Researcher: The target is a VapC family toxin from a type II toxin-antitoxin system of Salinibacter sp.

Target sequence: MKLLLDTYTLIYALARPDDLKEPAQTELADPENEVFFTPANVWEIEIKVSIGKLERPATDVVRAAQSSFTELLISSAHAATAGQLPMHHRDPFDRVIIAQGQEEGCTIVTPDDKFPLYDVDVIDG

Starting minibinder: SAERRRALQFLYDPHMKKIAYLEEKLKDPGLGGAYRAELERQLGIFQAWAQLKKEMMEAIDAQ

The predicted pose of the binder on its target:
């Protein structure tokens, strides 16, 4: 499977994997799966740190992600799809992640209950 | 640092299994040249990722 991590799952996979739910731990540990992260993860972290909603992680998340998972770049098609999604989720970062999952055929690893409302496969994170 | 060690191990183990998988596939002399080159490229990436995590875990273990 091609797995795309939401921002929560990325942070925990890199720093505290035992706090992930069992389905996420199992699929991330499976060598047959391709695991992706996205610039949207990095953008969300940096904005939330900048505005005081997230304490900067002790681990350099970008360097750790780049040496652990494959980066799935954001295209204009991803951006267009994200803008056109039904309004179940309003968070622009999560909308980009959903759009990337749809366009690239990824299963999204996330604890967020709104993701299953879209036409995308989800693993609980 | 036990938590850090655990996180490194969690990422290291799947990388090592991927390396073993790629090495086994590369034993096939019938592979197409472009496909062989892609497998070799992937192997180099996972080897570098796994080696970094191994070194980081060894540094923690030496403390």
């Amino acid at each position: 499977m091609k797995l795309l991590l939401d921002t929560y799952t990325l942070i925990y996979a890199l720093a505290r994997p035992d706090d992930l739910k069992e389905p996420a731990q199992t699929e991330l540990a499976d060598p047959e799966n391709e695991v992706f992260f996205t610039p949207a993860n990095v953008w969300e972290i940096e904005i939330k740190v900048s505005i005081g909603k997230l304490e900067r992680p002790a681990t350099d998340v970008v360097r750790a992600a780049q040496s652990s998972f494959t980066e799935l770049l954001i295209s204009s098609a991803h951006a267009a799809t994200a803008g056109q999604l039904p309004m179940h989720h309003r968070d622009p970062f999560d909308r980009v992640i959903i759009a990337q999952g749809q366009e690239e055929g990824c299963t999204i690893v996330t604890p967020d209950d709104k993701f299953p409302l879209y036409d995308v496969d989800v693993i609980d994170g | 640092s036990a938590e850090r060690r655990r996180a490194l191990q969690f990422l290291y183990d799947p990388h090592m299994k991927k390396i073993a998988y790629l090495e086994e596939k590369l034993k096939d002399p019938g592979l197409g040249g472009a496909y062989r080159a892609e497998l070799e490229r992937q192997l180099g990436i996972f080897q570098a990722w796994a080696q970094l995590k191994k070194e980081m875990m060894e540094a923690i273990d030496a403390q």

How does the design sit?

Modeller: All structures and effects on binding here are model predictions, with no experiment behind them. Along the binder's first helix, E3 and R6 form salt bridges with target R16 and D18. Binder A7, F10 and L11 lie against a largely nonpolar patch including target A15, P17, L28 and F69. Further along, binder P14 meets target A29, H15 meets target S68, and K17 and K18 reach target P31. From the second helix, W49 and K53 engage the target around S67 and S68.

Researcher: What does R4E/Q47K/L52E do?

Modeller: This mutant is expected to be a stronger binder and becomes the baseline. Binder L52 only grazes target S67, whereas glutamate hydrogen-bonds to it. Binder F10 adds packing against target A13 and L20, and K18 gains a hydrogen bond to the target's N33 backbone. Positions 4 and 47 make no lasting contact before or after, but no single mutation can take the credit.

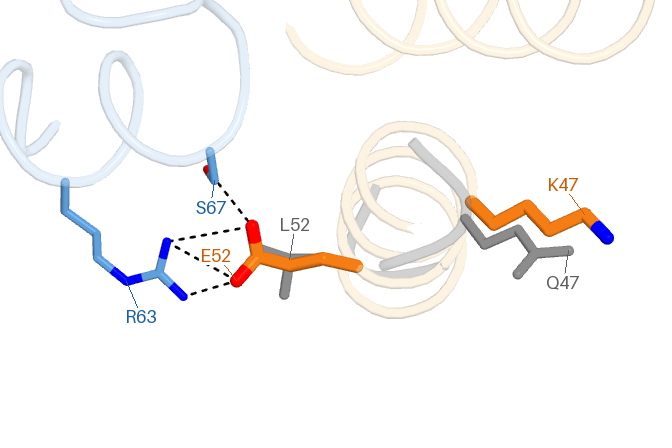
Binder mutations L52E and Q47K near target R63 and S67, with old side chains gray, new ones orange and target residues blue. Throughout, dashed lines are the polar contacts of just the one model drawn; the discussion ignores those that don't recur across predictions.

Researcher: And E3Y/A7V/F10Y?

Modeller: It is expected to bind about as well, so the baseline stays. Y3 trades the salt bridge with target R16 for a hydrogen bond to the target's A15 backbone. V7 and Y10 keep only target P17, and binder R6 and L11 lose packing. The contacts don't explain why these losses are tolerated.

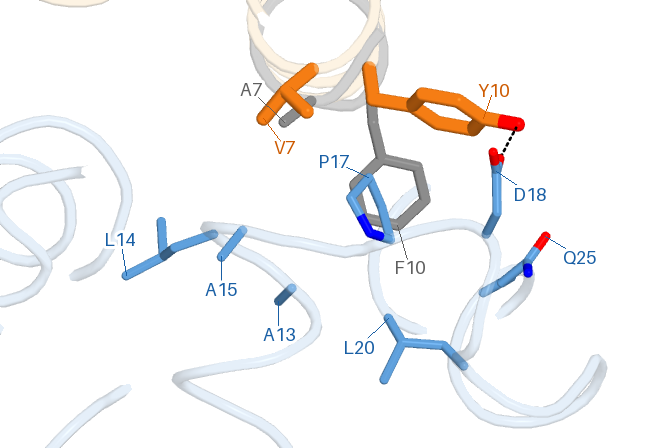
Binder F10Y and A7V near target A15, P17, L20 and Q25.

Researcher: How about A7N/F10W/E52K?

Modeller: A much weaker binder is expected. N7 adds a hydrogen bond to the target's A15 backbone, and W10 keeps most of the phenylalanine's packing. However, K52 loses the bond to target S67 and sits near the like-charged target R63, while the salt bridges to target R16 and D18 vanish. Any of the mutations could contribute.

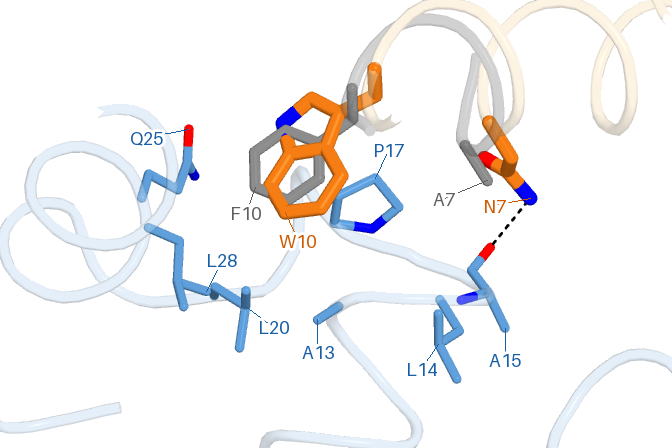
Binder F10W and A7N near target A13, A15, P17 and L28.

Researcher: What about P14A?

Modeller: That is expected to give a stronger binder, and it is carried forward into the baseline. Alanine rests on target A29 just as proline does, and binder F10 loses target A13 and L20, so added contact at these positions isn't the explanation. Proline lacks the backbone NH a helix needs for hydrogen bonding, so alanine plausibly steadies the first helix.

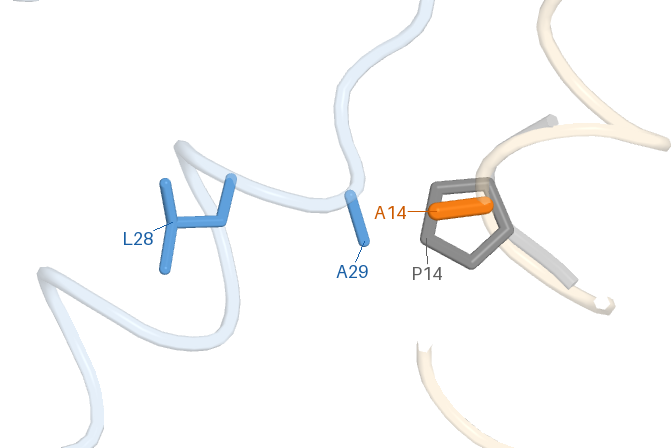
Binder P14A beside target L28 and A29.

Researcher: What happens with E3I/F10K/L11K?

Modeller: The mutant is expected to be a far weaker binder, with no reliable placement on the target. In the baseline, F10 covers target P17, Q25 and L28, and L11 covers target L14, S68 and F69. Burying lysine charges there is probably costly, though E3I also removes the acid paired with target R16.

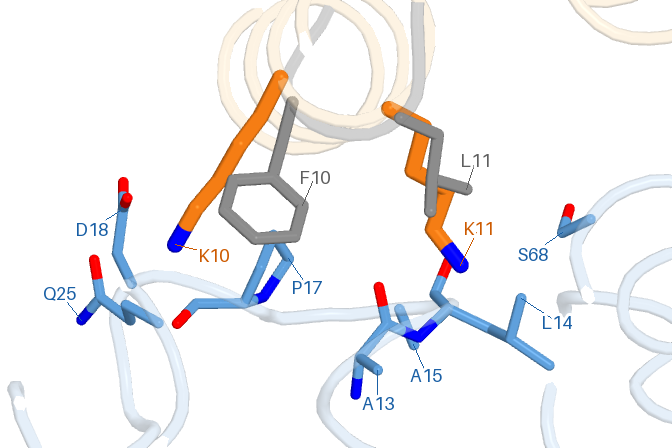
Binder L11K and F10K, overlaid on the baseline pose, near target L14, P17, Q25 and S68.

Researcher: And A7G/L11M/H15F?

Modeller: This is expected to bind much more weakly. G7 hardly reaches the target, where alanine rests on target A15 and P17. M11 retains only target F69, while F15 still lies against target S68. Binder K53 bonds to target S67 itself in place of its backbone, and E52 loses the baseline's salt bridge to target R63. Thinner packing and glycine's flexibility may both contribute.

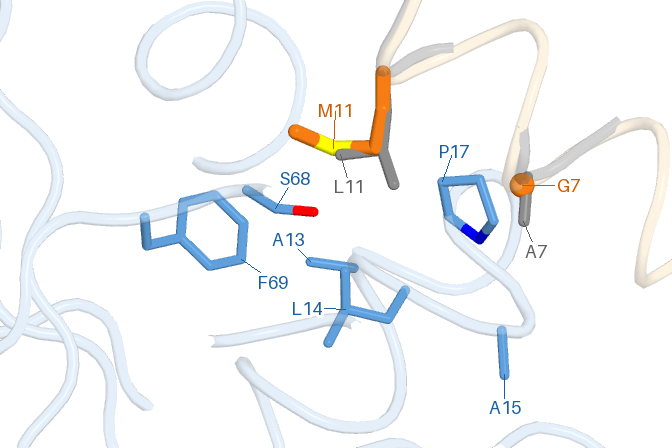
Binder L11M and A7G near target L14, A15, P17 and F69.

Researcher: What does E3L do alone?

Modeller: Expected binding is essentially unchanged, and the baseline stays. Leucine gives up the salt bridge to target R16 and only brushes target A15 and R16. Binder E52 also loses its pairing with target R63. Both bridges seem dispensable, perhaps because water competes for surface charges.

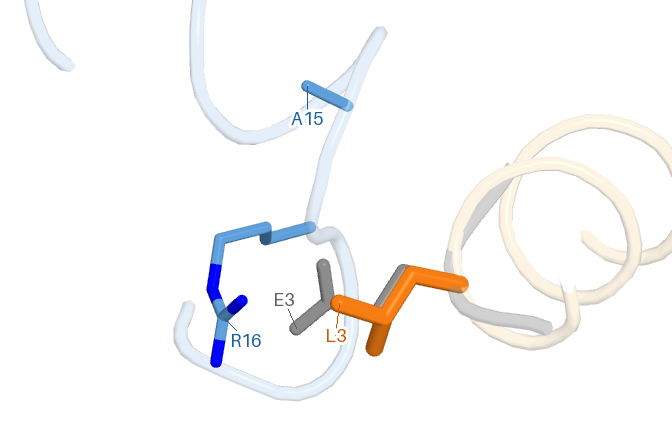
Binder E3L beside target A15 and R16.

Researcher: And L11A?

Modeller: It is expected to be a weaker binder. Alanine makes none of leucine's contacts with target L14, S68 and F69. Binder A14 also leaves target A29, and the bridge to target R63 goes. A methyl group appears too short to fill this nonpolar site.

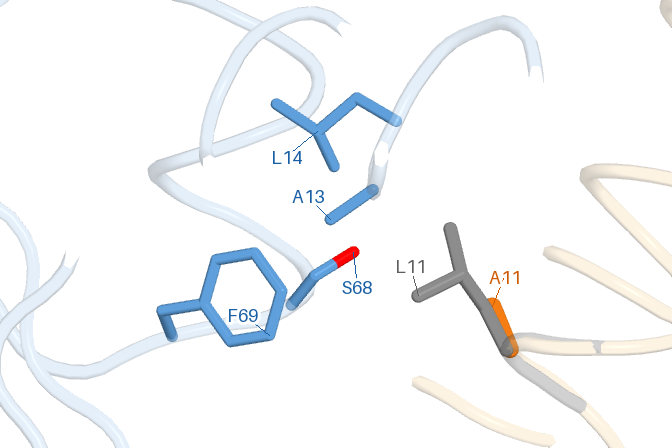
Binder L11A near target A13, L14, S68 and F69.

Researcher: How does Y35E fare?

Modeller: No real change in binding is expected, so it isn't kept. Position 35, in the second helix, has no persistent target contact as either residue. The distant bridge from binder E52 to target R63 drops out without apparent cost.

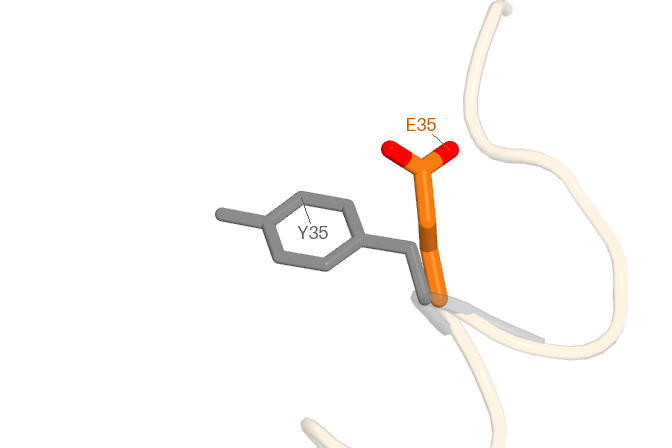
Binder Y35E, with no target residue close enough to be drawn.

Researcher: What about E3V?

Modeller: This mutant is expected to match the baseline, which stays. Valine rests against target R16 instead of pairing with its charge. As with leucine, the result suggests that position 3 needs no acid.

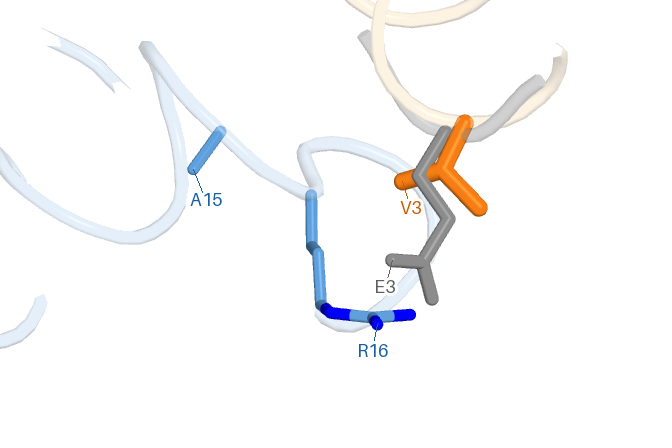
Binder E3V beside target A15 and R16.

Researcher: And L11K/E52V/M56Y?

Modeller: Expect a far weaker binder, for which no dependable pose emerges. Lysine replaces the leucine against target L14 and F69, valine removes the polar group serving target R63 and S67, and M56 has no steady contact to lose. Charge at position 11 is a plausible culprit, though it isn't isolated.

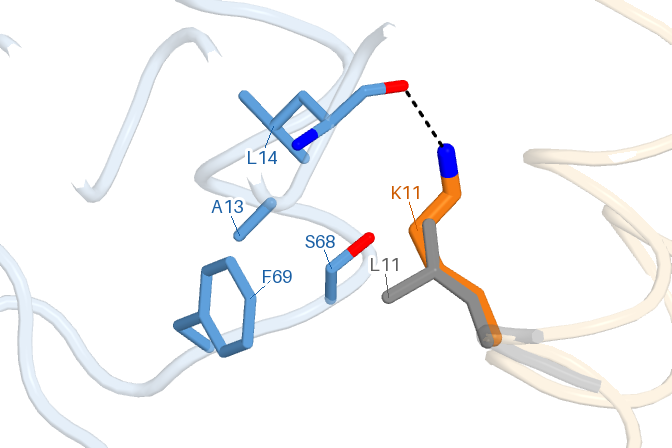
Binder L11K near target A13, L14, S68 and F69.

Researcher: What does K18M/E52F/K53L do?

Modeller: It is expected to bind far more weakly, and its position on the target is uncertain. In the baseline, K18 hydrogen-bonds to the backbone of target P31 and N33, K53 to the target's S67 backbone and S68, and E52 to target R63 and S67. The nonpolar replacements cannot reproduce those bonds, but their effects can't be separated here.

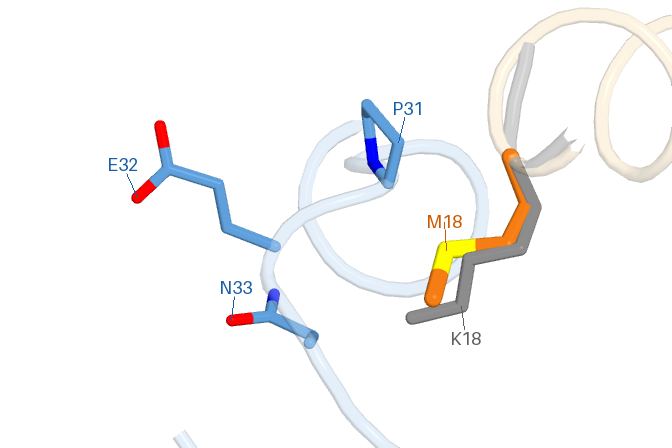
Binder K18M, overlaid on the baseline pose, near target P31, E32 and N33.

Researcher: And K18I by itself?

Modeller: That alone is expected to make a much weaker binder, with no convincing pose. Lysine's long chain lies against target P31 while its amine reaches the backbone at target P31 and N33. Isoleucine is shorter, branched and has no side-chain donor, which suggests those bonds anchor this end of the interface.

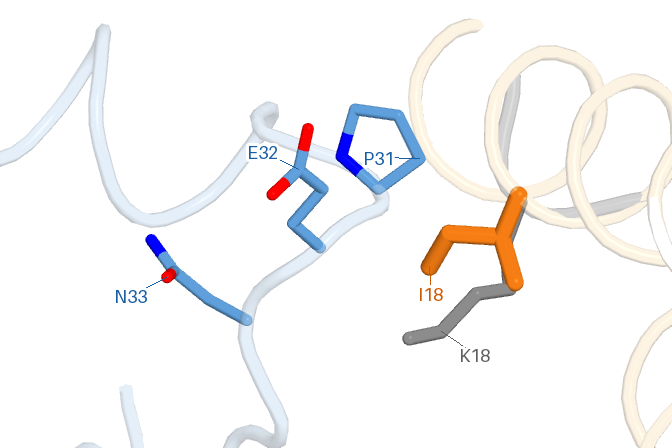
Binder K18I, overlaid on the baseline pose, near target P31, E32 and N33.

Researcher: How about F10S/H15S/W49L?

Modeller: Binding is expected to be far weaker, and the complex can't be modelled with confidence. Each mutation shrinks a ring to a smaller side chain: F10 against target P17, Q25 and L28, H15 against target S68, and W49 across target S67, S68 and F69. Together they probably remove too much packing surface.

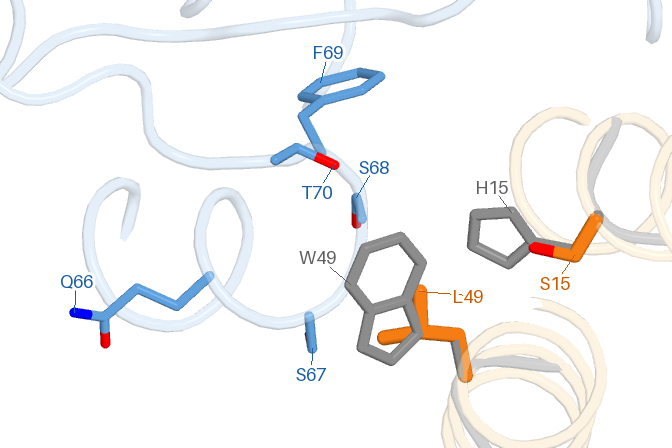
Binder W49L and H15S, overlaid on the baseline pose, near target S67, S68 and F69.

Researcher: What about H15K?

Modeller: A much weaker binder is the expectation. Histidine lies against target S68, whereas lysine hydrogen-bonds to that residue's backbone. The bridge to target R63 also goes, but that is tolerated elsewhere. The compact ring may fit better than a flexible, charged chain, though the contacts don't explain so large a drop.

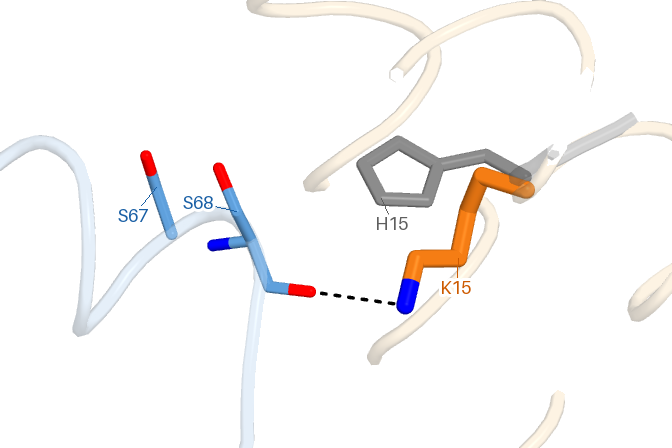
Binder H15K beside target S67 and S68.

Researcher: And A7W/F10V/K53N?

Modeller: This mutant is expected to be a far weaker binder and has no trustworthy pose. Tryptophan may crowd target A15 and P17, where alanine fits. Valine offers less surface than phenylalanine to target Q25 and L28, and asparagine may fall short of target S67 and S68. Which matters most is unresolved.

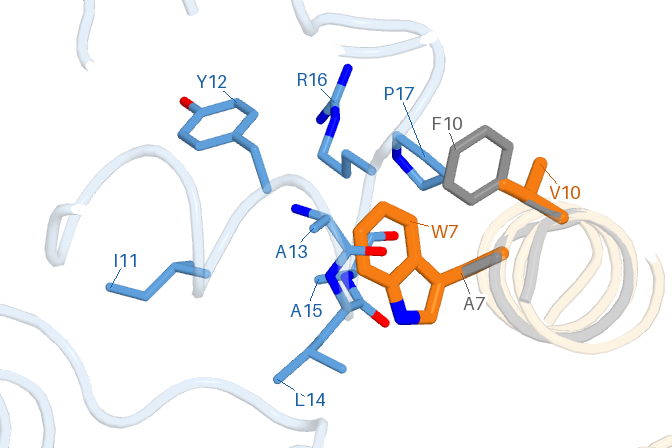
Binder A7W and F10V, overlaid on the baseline pose, near target L14, A15 and P17.

Researcher: What does E52L do?

Modeller: It is expected to be neither a stronger nor a weaker binder, so glutamate stays. The restored leucine only skims target S67, losing the hydrogen bond there and the bridge to target R63. This cautions against crediting the earlier R4E/Q47K/L52E gain to those bonds.

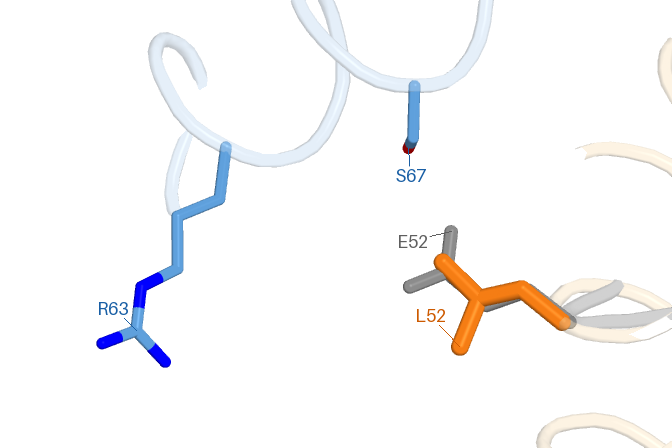
Binder E52L beside target R63 and S67.

Researcher: And Y21R?

Modeller: Expected binding stays level, and the baseline is retained. Like tyrosine, arginine at this first-helix position lies against target P31 and E32. It adds a salt bridge to target E32, while the one to target R63 is lost. A new surface charge pair need not bring a net gain.

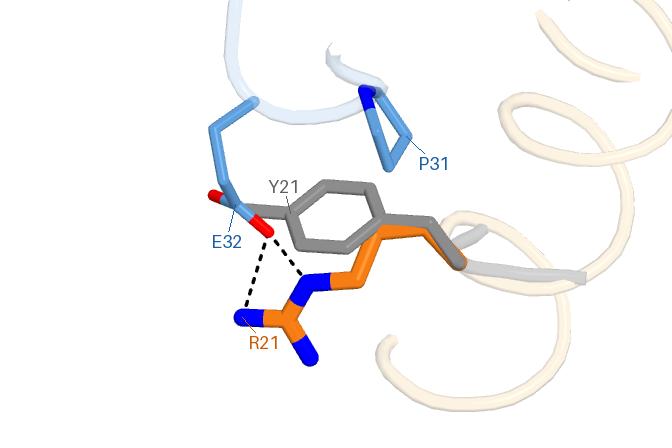
Binder Y21R beside target P31 and E32.

Researcher: How does E52I compare?

Modeller: It is expected to bind comparably, leaving the baseline in place. Isoleucine, like leucine, makes only glancing contact with target S67 and cannot pair with target R63. Glutamate's polar contacts again look optional.

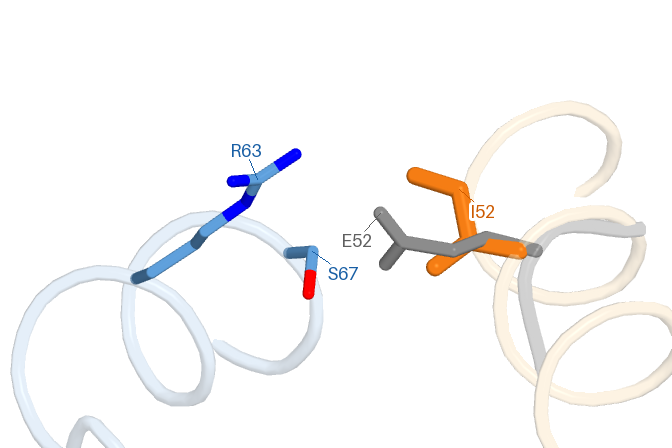
Binder E52I beside target R63 and S67.

Researcher: Which design is best overall?

Modeller: The one carrying R4E/P14A/Q47K/L52E. It is expected to be a much stronger binder than the start, with a confidently predicted interface.

Final sequence: SAEERRALQFLYDAHMKKIAYLEEKLKDPGLGGAYRAELERQLGIFKAWAQEKKEMMEAIDAQ

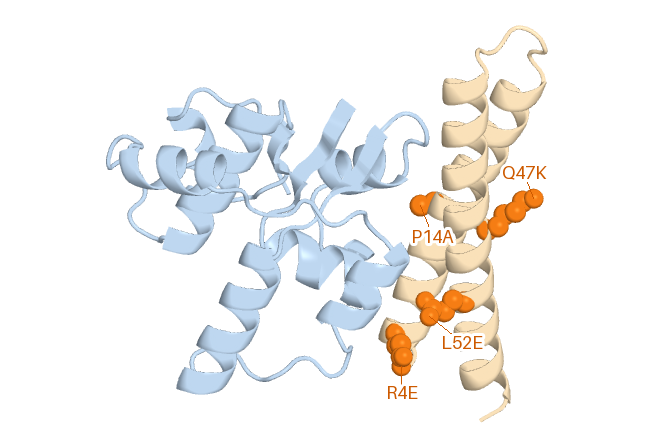
The whole final complex, with the target pale blue, the binder pale orange and side chains that differ from the start as orange spheres.

Researcher: What does this target want from a binder?

Modeller: The predictions favor a first helix with alanine rather than proline at position 14. Single mutations support leucine at 11 to cover target L14 and F69, histidine at 15 against target S68, and lysine at 18 to bond with the backbone of target P31 and N33.

They also favor a small residue at binder position 7 against target A15 and P17, an aromatic at 10 over target P17, and W49 and K53 around target S67 and S68, though this evidence comes only from combined mutations. Binder positions 3, 21, 35 and 52 accept the single replacements tried, and their salt bridges make little predicted difference.

The changes to avoid are shrinking L11, putting lysine at 15, removing the hydrogen-bond donor at 18 and, less certainly, placing charges at 10 or 11 against the target's nonpolar patch.